Design review: an antibody Fv against ribosomal protein bS18

The target is bS18, a protein of the small ribosomal subunit, and the binder is an antibody Fv.

Target sequence: MSEEATTSTAPGAPVGNGPARRPFFRRRKVCPFSGAGSPKIDYKDVKLLQRYISERGKIVPSRITAVSQKKQRELAKAIKRARFLALLPYVVK

Starting design: VH: QVQLVQSGPEVKKPGTSMKISCKASGFDVKYSFFQWVRQARGQRLEWIGWIGPDNGTTNYAQKFQERVTITRDMSTSTAYMELSSLRSEDTAVYYCAAFTADGEPSAYWGQGTLVTVSS VL: DIQMTQSPSSLSASVGDRVTITCRASQSISKALNWYQQKPGRAPKLLIYAADTLESGVPSRFSGSGSGTDFTLTISSLQPEDFATYYCQQHYDGTATFGQGTKLEIK

The site on the target spans a helical stretch from Lys80 to Leu85, the following loop out to Val92, and a separate loop bearing Tyr43 and Lys44. All structures and binding outcomes here are computed from modelled interfaces, not measured. Residues are numbered sequentially along each chain, rather than by an antibody convention.

The first trial pairs heavy-chain F99M with light-chain Y92F, and the variant's predicted hold on the target is stronger. Met99 takes over the contact with target Phe84, while Phe92 stays against target Tyr90 and Val91 without the hydroxyl. Heavy-chain Phe33 loses its contact with target Ala86. A flexible methionine or a less polar ring may suit these hydrophobic surfaces, but neither is tested alone. Both mutations enter the working design.

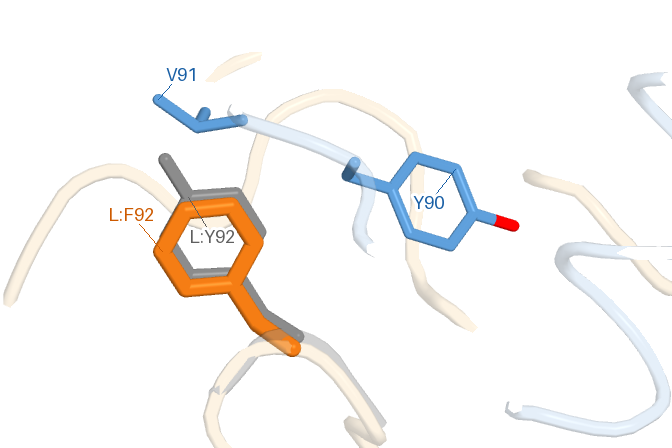
Light-chain Y92F beside target Tyr90 and Val91, with the old side chain gray, the new one orange and the target blue. Only one of the repeated predictions is pictured each time, with dashes for its possible hydrogen bonds; the text goes by what most predictions agree on, which may be fewer bonds.

When heavy-chain F33Y and S106K are applied, binding should weaken. Tyr33 meets target Leu85 as the phenylalanine does, and Lys106, like the serine, only grazes target Phe84. The added hydroxyl may be unwelcome beside a leucine, though the lysine could also be responsible.

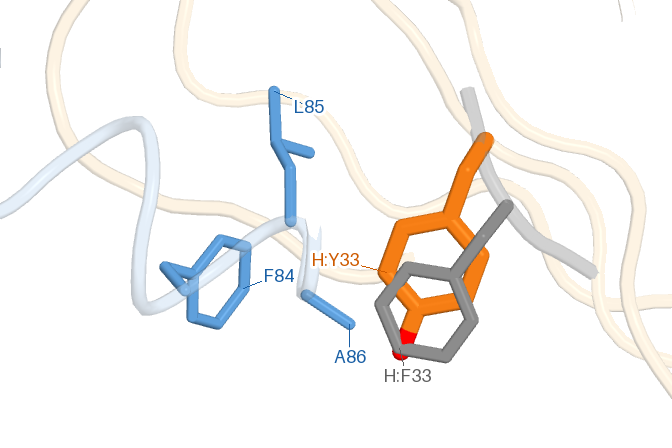
Heavy-chain F33Y near target Phe84, Leu85 and Ala86.

With light-chain H91L, predicted binding is impaired. His91 rests against target Tyr90, which the leucine scarcely reaches. A flat histidine ring probably fits that aromatic neighbour better than a branched side chain does.

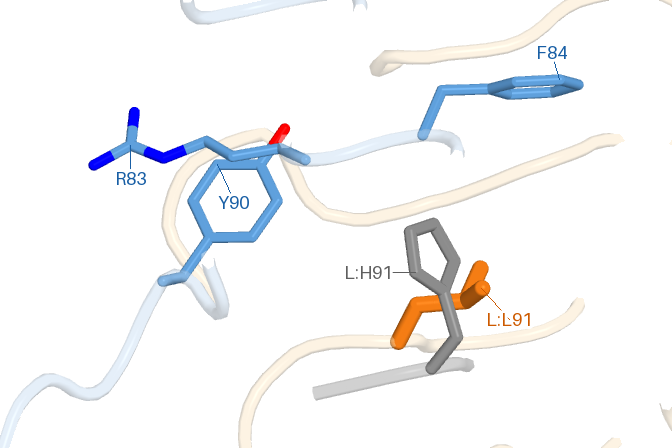
Light-chain H91L near target Arg83, Phe84 and Tyr90.

The heavy-chain F33Y and A101F variant's modelled grip is far looser, and it has no reliable pose. In the working design, Phe33 touches target Leu85, and Ala101 sits among target Tyr43, Arg81 and Leu85. A phenyl ring may overfill the alanine's space, although its effect is not separated from that of Tyr33.

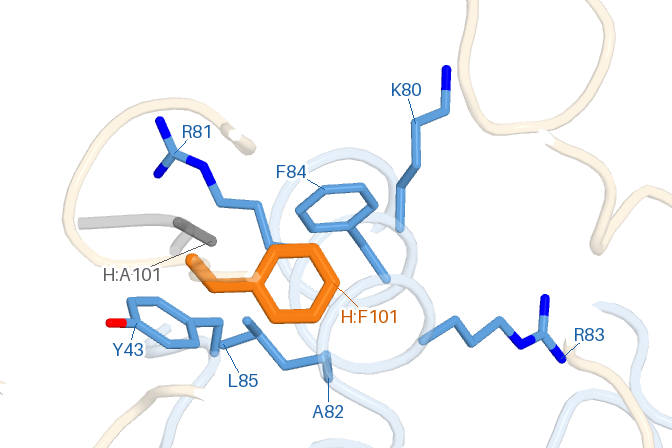
Heavy-chain A101F laid onto the earlier pose, among target Tyr43 and Lys80 through Leu85.

The variant with heavy-chain P105E and light-chain H91E is predicted to be a severely compromised binder. Its placement is uncertain, so no new contacts can be read. The original rings lie against target Phe84 and Tyr90 respectively, and a carboxylate is plausibly a poor partner for either aromatic surface, even on a basic target.

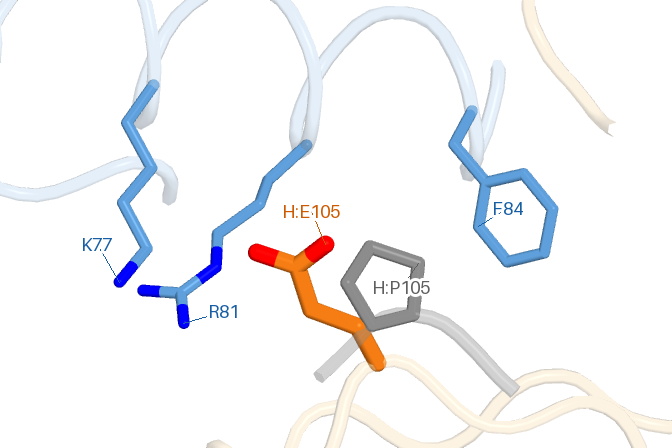
Heavy-chain P105E laid onto the earlier pose, near target Lys77, Arg81 and Phe84.

In the light-chain A96Y variant, the computed hold is essentially unchanged. The alanine makes no consistent target contact, whereas the tyrosine brushes target Phe84 and Ala86, and heavy-chain Phe33 regains Ala86. These additions seem too marginal to matter, and the mutation is not kept.

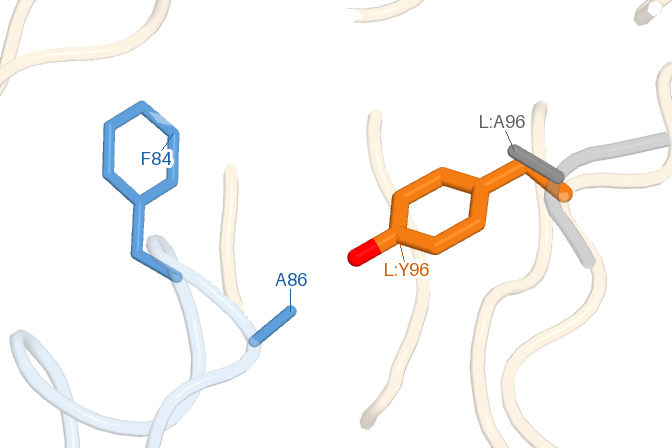
Light-chain A96Y near target Phe84 and Ala86.

When heavy-chain V29S is applied, the interaction should weaken. Neither residue makes steady contact with the target, so the contacts offer no explanation. The valine may support the CDR-H1 loop from within.

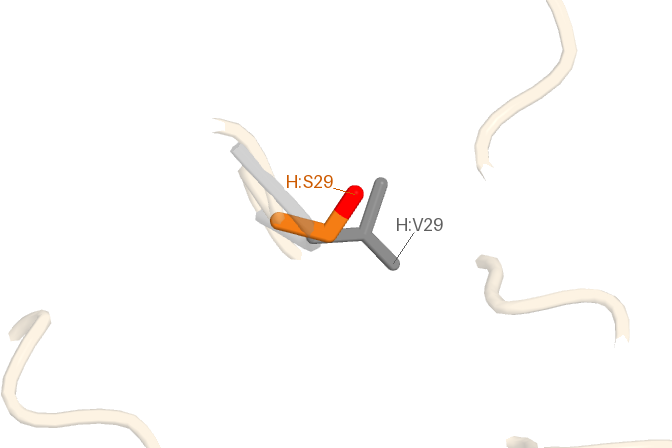
Heavy-chain V29S, with no target residue close enough to draw.

Predicted binding is also impaired with heavy-chain G103I. The backbone hydrogen bond to target Arg81 survives, and light-chain Ser30 gains one to the backbone of target Val91. The contacts therefore do not account for the loss, but a bulky, beta-branched residue may strain this part of CDR-H3.

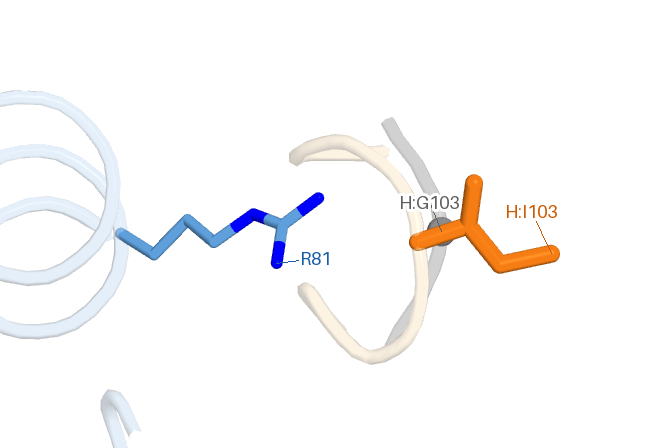
Heavy-chain G103I beside target Arg81.

The heavy-chain A101P and E104D variant's expected grip is much looser, with no dependable pose. The mutations replace the alanine nestled against target Tyr43, Arg81 and Leu85 and a glutamate at the fringe of Arg81. Proline restricts the backbone and aspartate shortens the acid's reach, so either could upset the loop's fit.

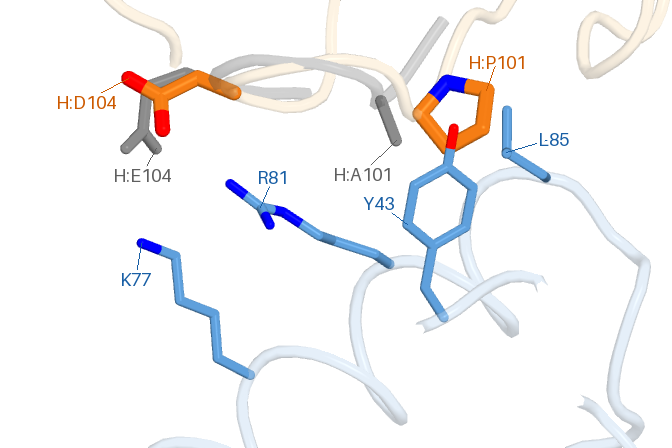
Heavy-chain A101P and E104D laid onto the earlier pose, near target Tyr43, Lys77, Arg81 and Leu85.

The variant with heavy-chain Y31F and M99T is modelled as a far poorer binder that cannot be placed with confidence. In the working design, Tyr31 lies along target Lys44 and Met99 against target Phe84. Threonine may be too short and polar for a position that accepts phenylalanine and methionine, but the lost Tyr31 hydroxyl could matter too.

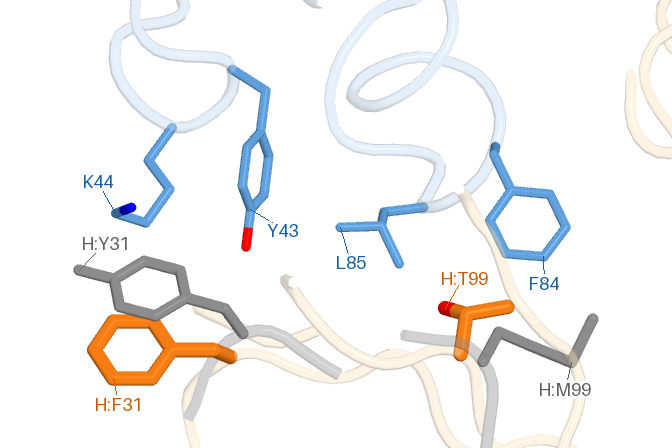
Heavy-chain Y31F and M99T laid onto the earlier pose, near target Tyr43, Lys44, Phe84 and Leu85.

In the variant combining heavy-chain P53Y and light-chain K31P, the predicted hold is much weaker and the pose is unresolved. Pro53 normally contacts target Leu87, while Lys31 just skims target Tyr90. Removing one proline and introducing another could reshape both CDR-H2 and CDR-L1.

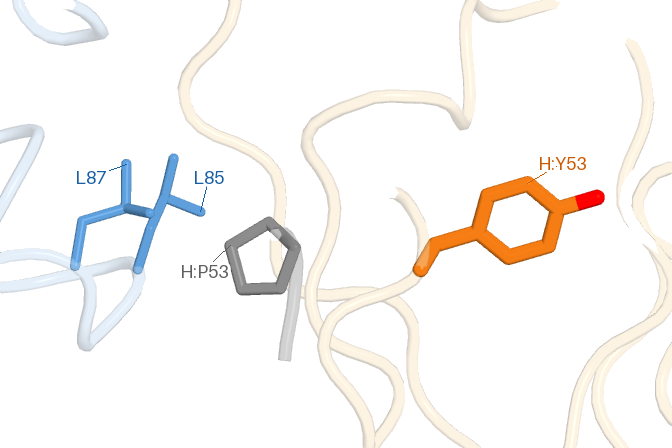
Heavy-chain P53Y laid onto the earlier pose, near target Leu85 and Leu87.

When heavy-chain F33L is applied, binding should strengthen greatly. Leucine keeps the phenylalanine's contact with target Leu85, so a new partner at this position is not the explanation. A smaller aliphatic side chain probably fits this hydrophobic spot more comfortably than an aromatic ring. The mutation joins the working design.

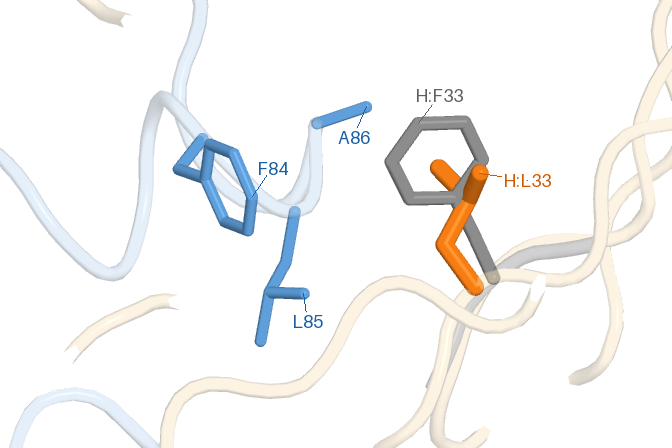
Heavy-chain F33L near target Phe84, Leu85 and Ala86.

With heavy-chain T100Y and light-chain F92D, computed binding is badly impaired. Position 100 stays at the margin of target Phe84 and Leu85. Phe92 covers target Tyr90, Val91 and Val92, but the aspartate keeps only a glancing contact with Tyr90, and heavy-chain Leu33 loses target Leu85. Heavy-chain Asp102 gains a salt bridge to target Lys44 and light-chain Lys31 settles against Tyr90, yet these apparently cannot replace the lost hydrophobic packing.

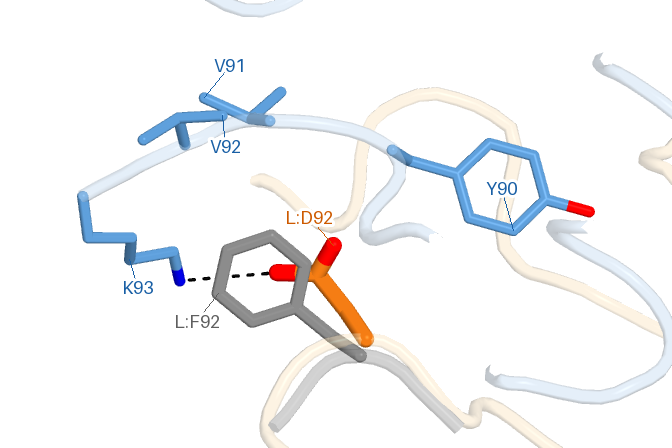
Light-chain F92D near target Tyr90, Val91, Val92 and Lys93.

The heavy-chain G103S and S106R variant's predicted grip is about as tight as before. Ser103 preserves the backbone hydrogen bond to target Arg81, Arg106 remains peripheral to target Phe84, and heavy-chain Ala101 loses target Tyr43. Position 103 seems to tolerate a small side chain, at least in this pairing. Neither mutation is kept.

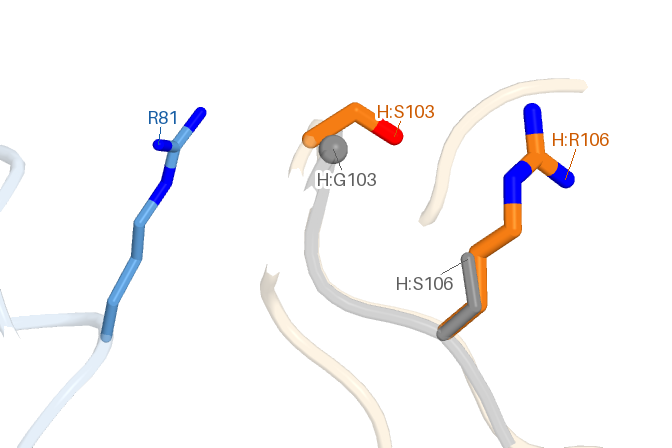
Heavy-chain G103S and S106R, with target Arg81.

Variant heavy-chain D54L is expected to bind about as well as the working design. Leucine reaches target Leu87, where the aspartate has no lasting contact. The new hydrophobic contact may be too exposed to add much, and the mutation is not carried forward.

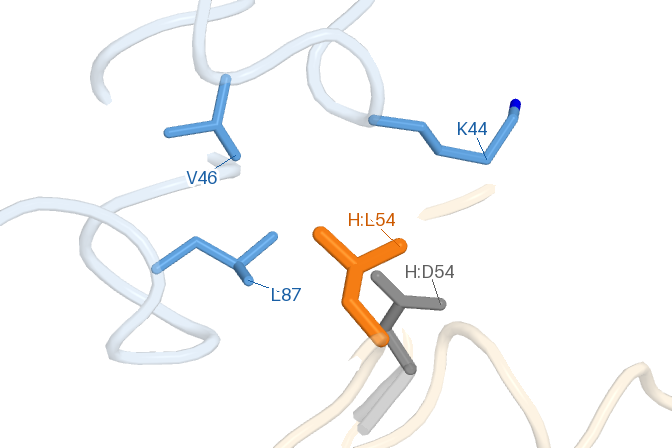
Heavy-chain D54L near target Lys44, Val46 and Leu87.

In the variant with heavy-chain D102W and light-chain H91L, the modelled hold is weaker. Tryptophan trades the aspartate's hydrogen bond to target Tyr43 for a faint touch. Leu91 leaves target Tyr90 and only grazes target Arg83, while light-chain Phe92 loses target Val92. Since H91L is unfavorable alone, the cost of D102W remains uncertain.

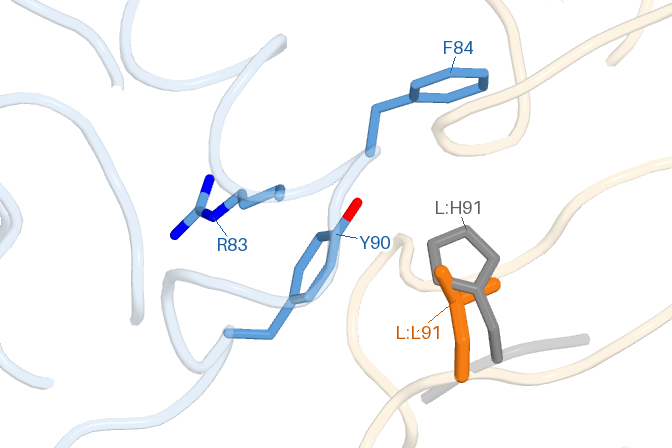
Light-chain H91L near target Arg83, Phe84 and Tyr90.

When heavy-chain L33P and P53L are applied, binding should weaken sharply. The contacts with target Leu85 and Leu87 disappear, neither new residue finds a steady partner, and the pose shifts. Altered loop shapes are a plausible cause, though the two mutations cannot be judged separately.

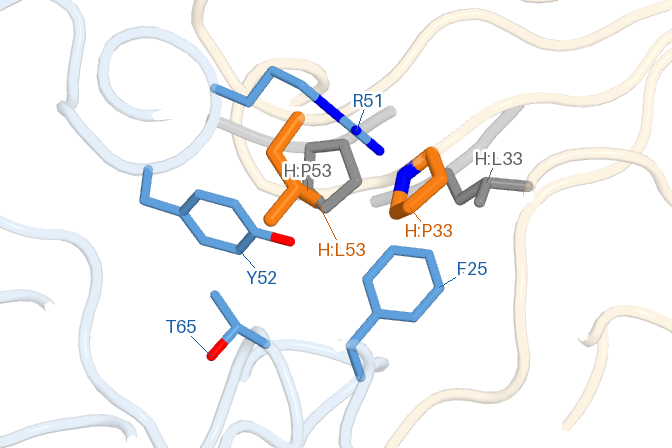
Heavy-chain P53L and L33P, with the old binder laid onto the new pose near target Phe25, Arg51, Tyr52 and Thr65.

The best design overall carries heavy-chain F33L and F99M with light-chain Y92F. It is predicted to bind far better than the starting design, and confidence in its modelled interface is moderate.

Final design: VH: QVQLVQSGPEVKKPGTSMKISCKASGFDVKYSLFQWVRQARGQRLEWIGWIGPDNGTTNYAQKFQERVTITRDMSTSTAYMELSSLRSEDTAVYYCAAMTADGEPSAYWGQGTLVTVSS VL: DIQMTQSPSSLSASVGDRVTITCRASQSISKALNWYQQKPGRAPKLLIYAADTLESGVPSRFSGSGSGTDFTLTISSLQPEDFATYYCQQHFDGTATFGQGTKLEIK

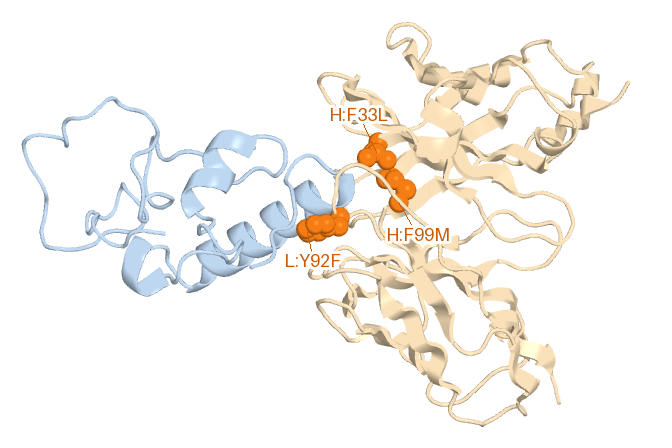
The final complex, with the target pale blue, the binder pale orange and side chains that differ from the start as orange spheres.

The predictions favor close-fitting hydrophobic cover of this target's nonpolar patches. Target Leu85 is best served by leucine at heavy-chain 33, the clearest single gain, alongside a small residue at heavy-chain 101. Target Phe84 is enclosed by heavy-chain Met99 and Pro105 and light-chain Leu46 and Tyr49, while target Ala86 and Leu87 meet heavy-chain Trp50 and Pro53. Target Tyr90 through Val92 favor rings, with histidine at light-chain 91 and phenylalanine at 92.

Polar contacts surround this core in the model. Target Arg81 takes a backbone hydrogen bond from heavy-chain 103, best kept small, and a salt bridge from heavy-chain Glu104. Heavy-chain Asp102 hydrogen-bonds to target Tyr43, light-chain Thr53 does so to target Lys80, and heavy-chain Tyr31 flanks target Lys44. Although they rest largely on paired mutations, the predictions argue against acids facing the target's aromatic rings, bulk at heavy-chain 101, and adding or removing prolines in the contacting loops. They also favor keeping heavy-chain Val29, despite its lack of steady target contact, and offer little reward for extra contacts at the rim.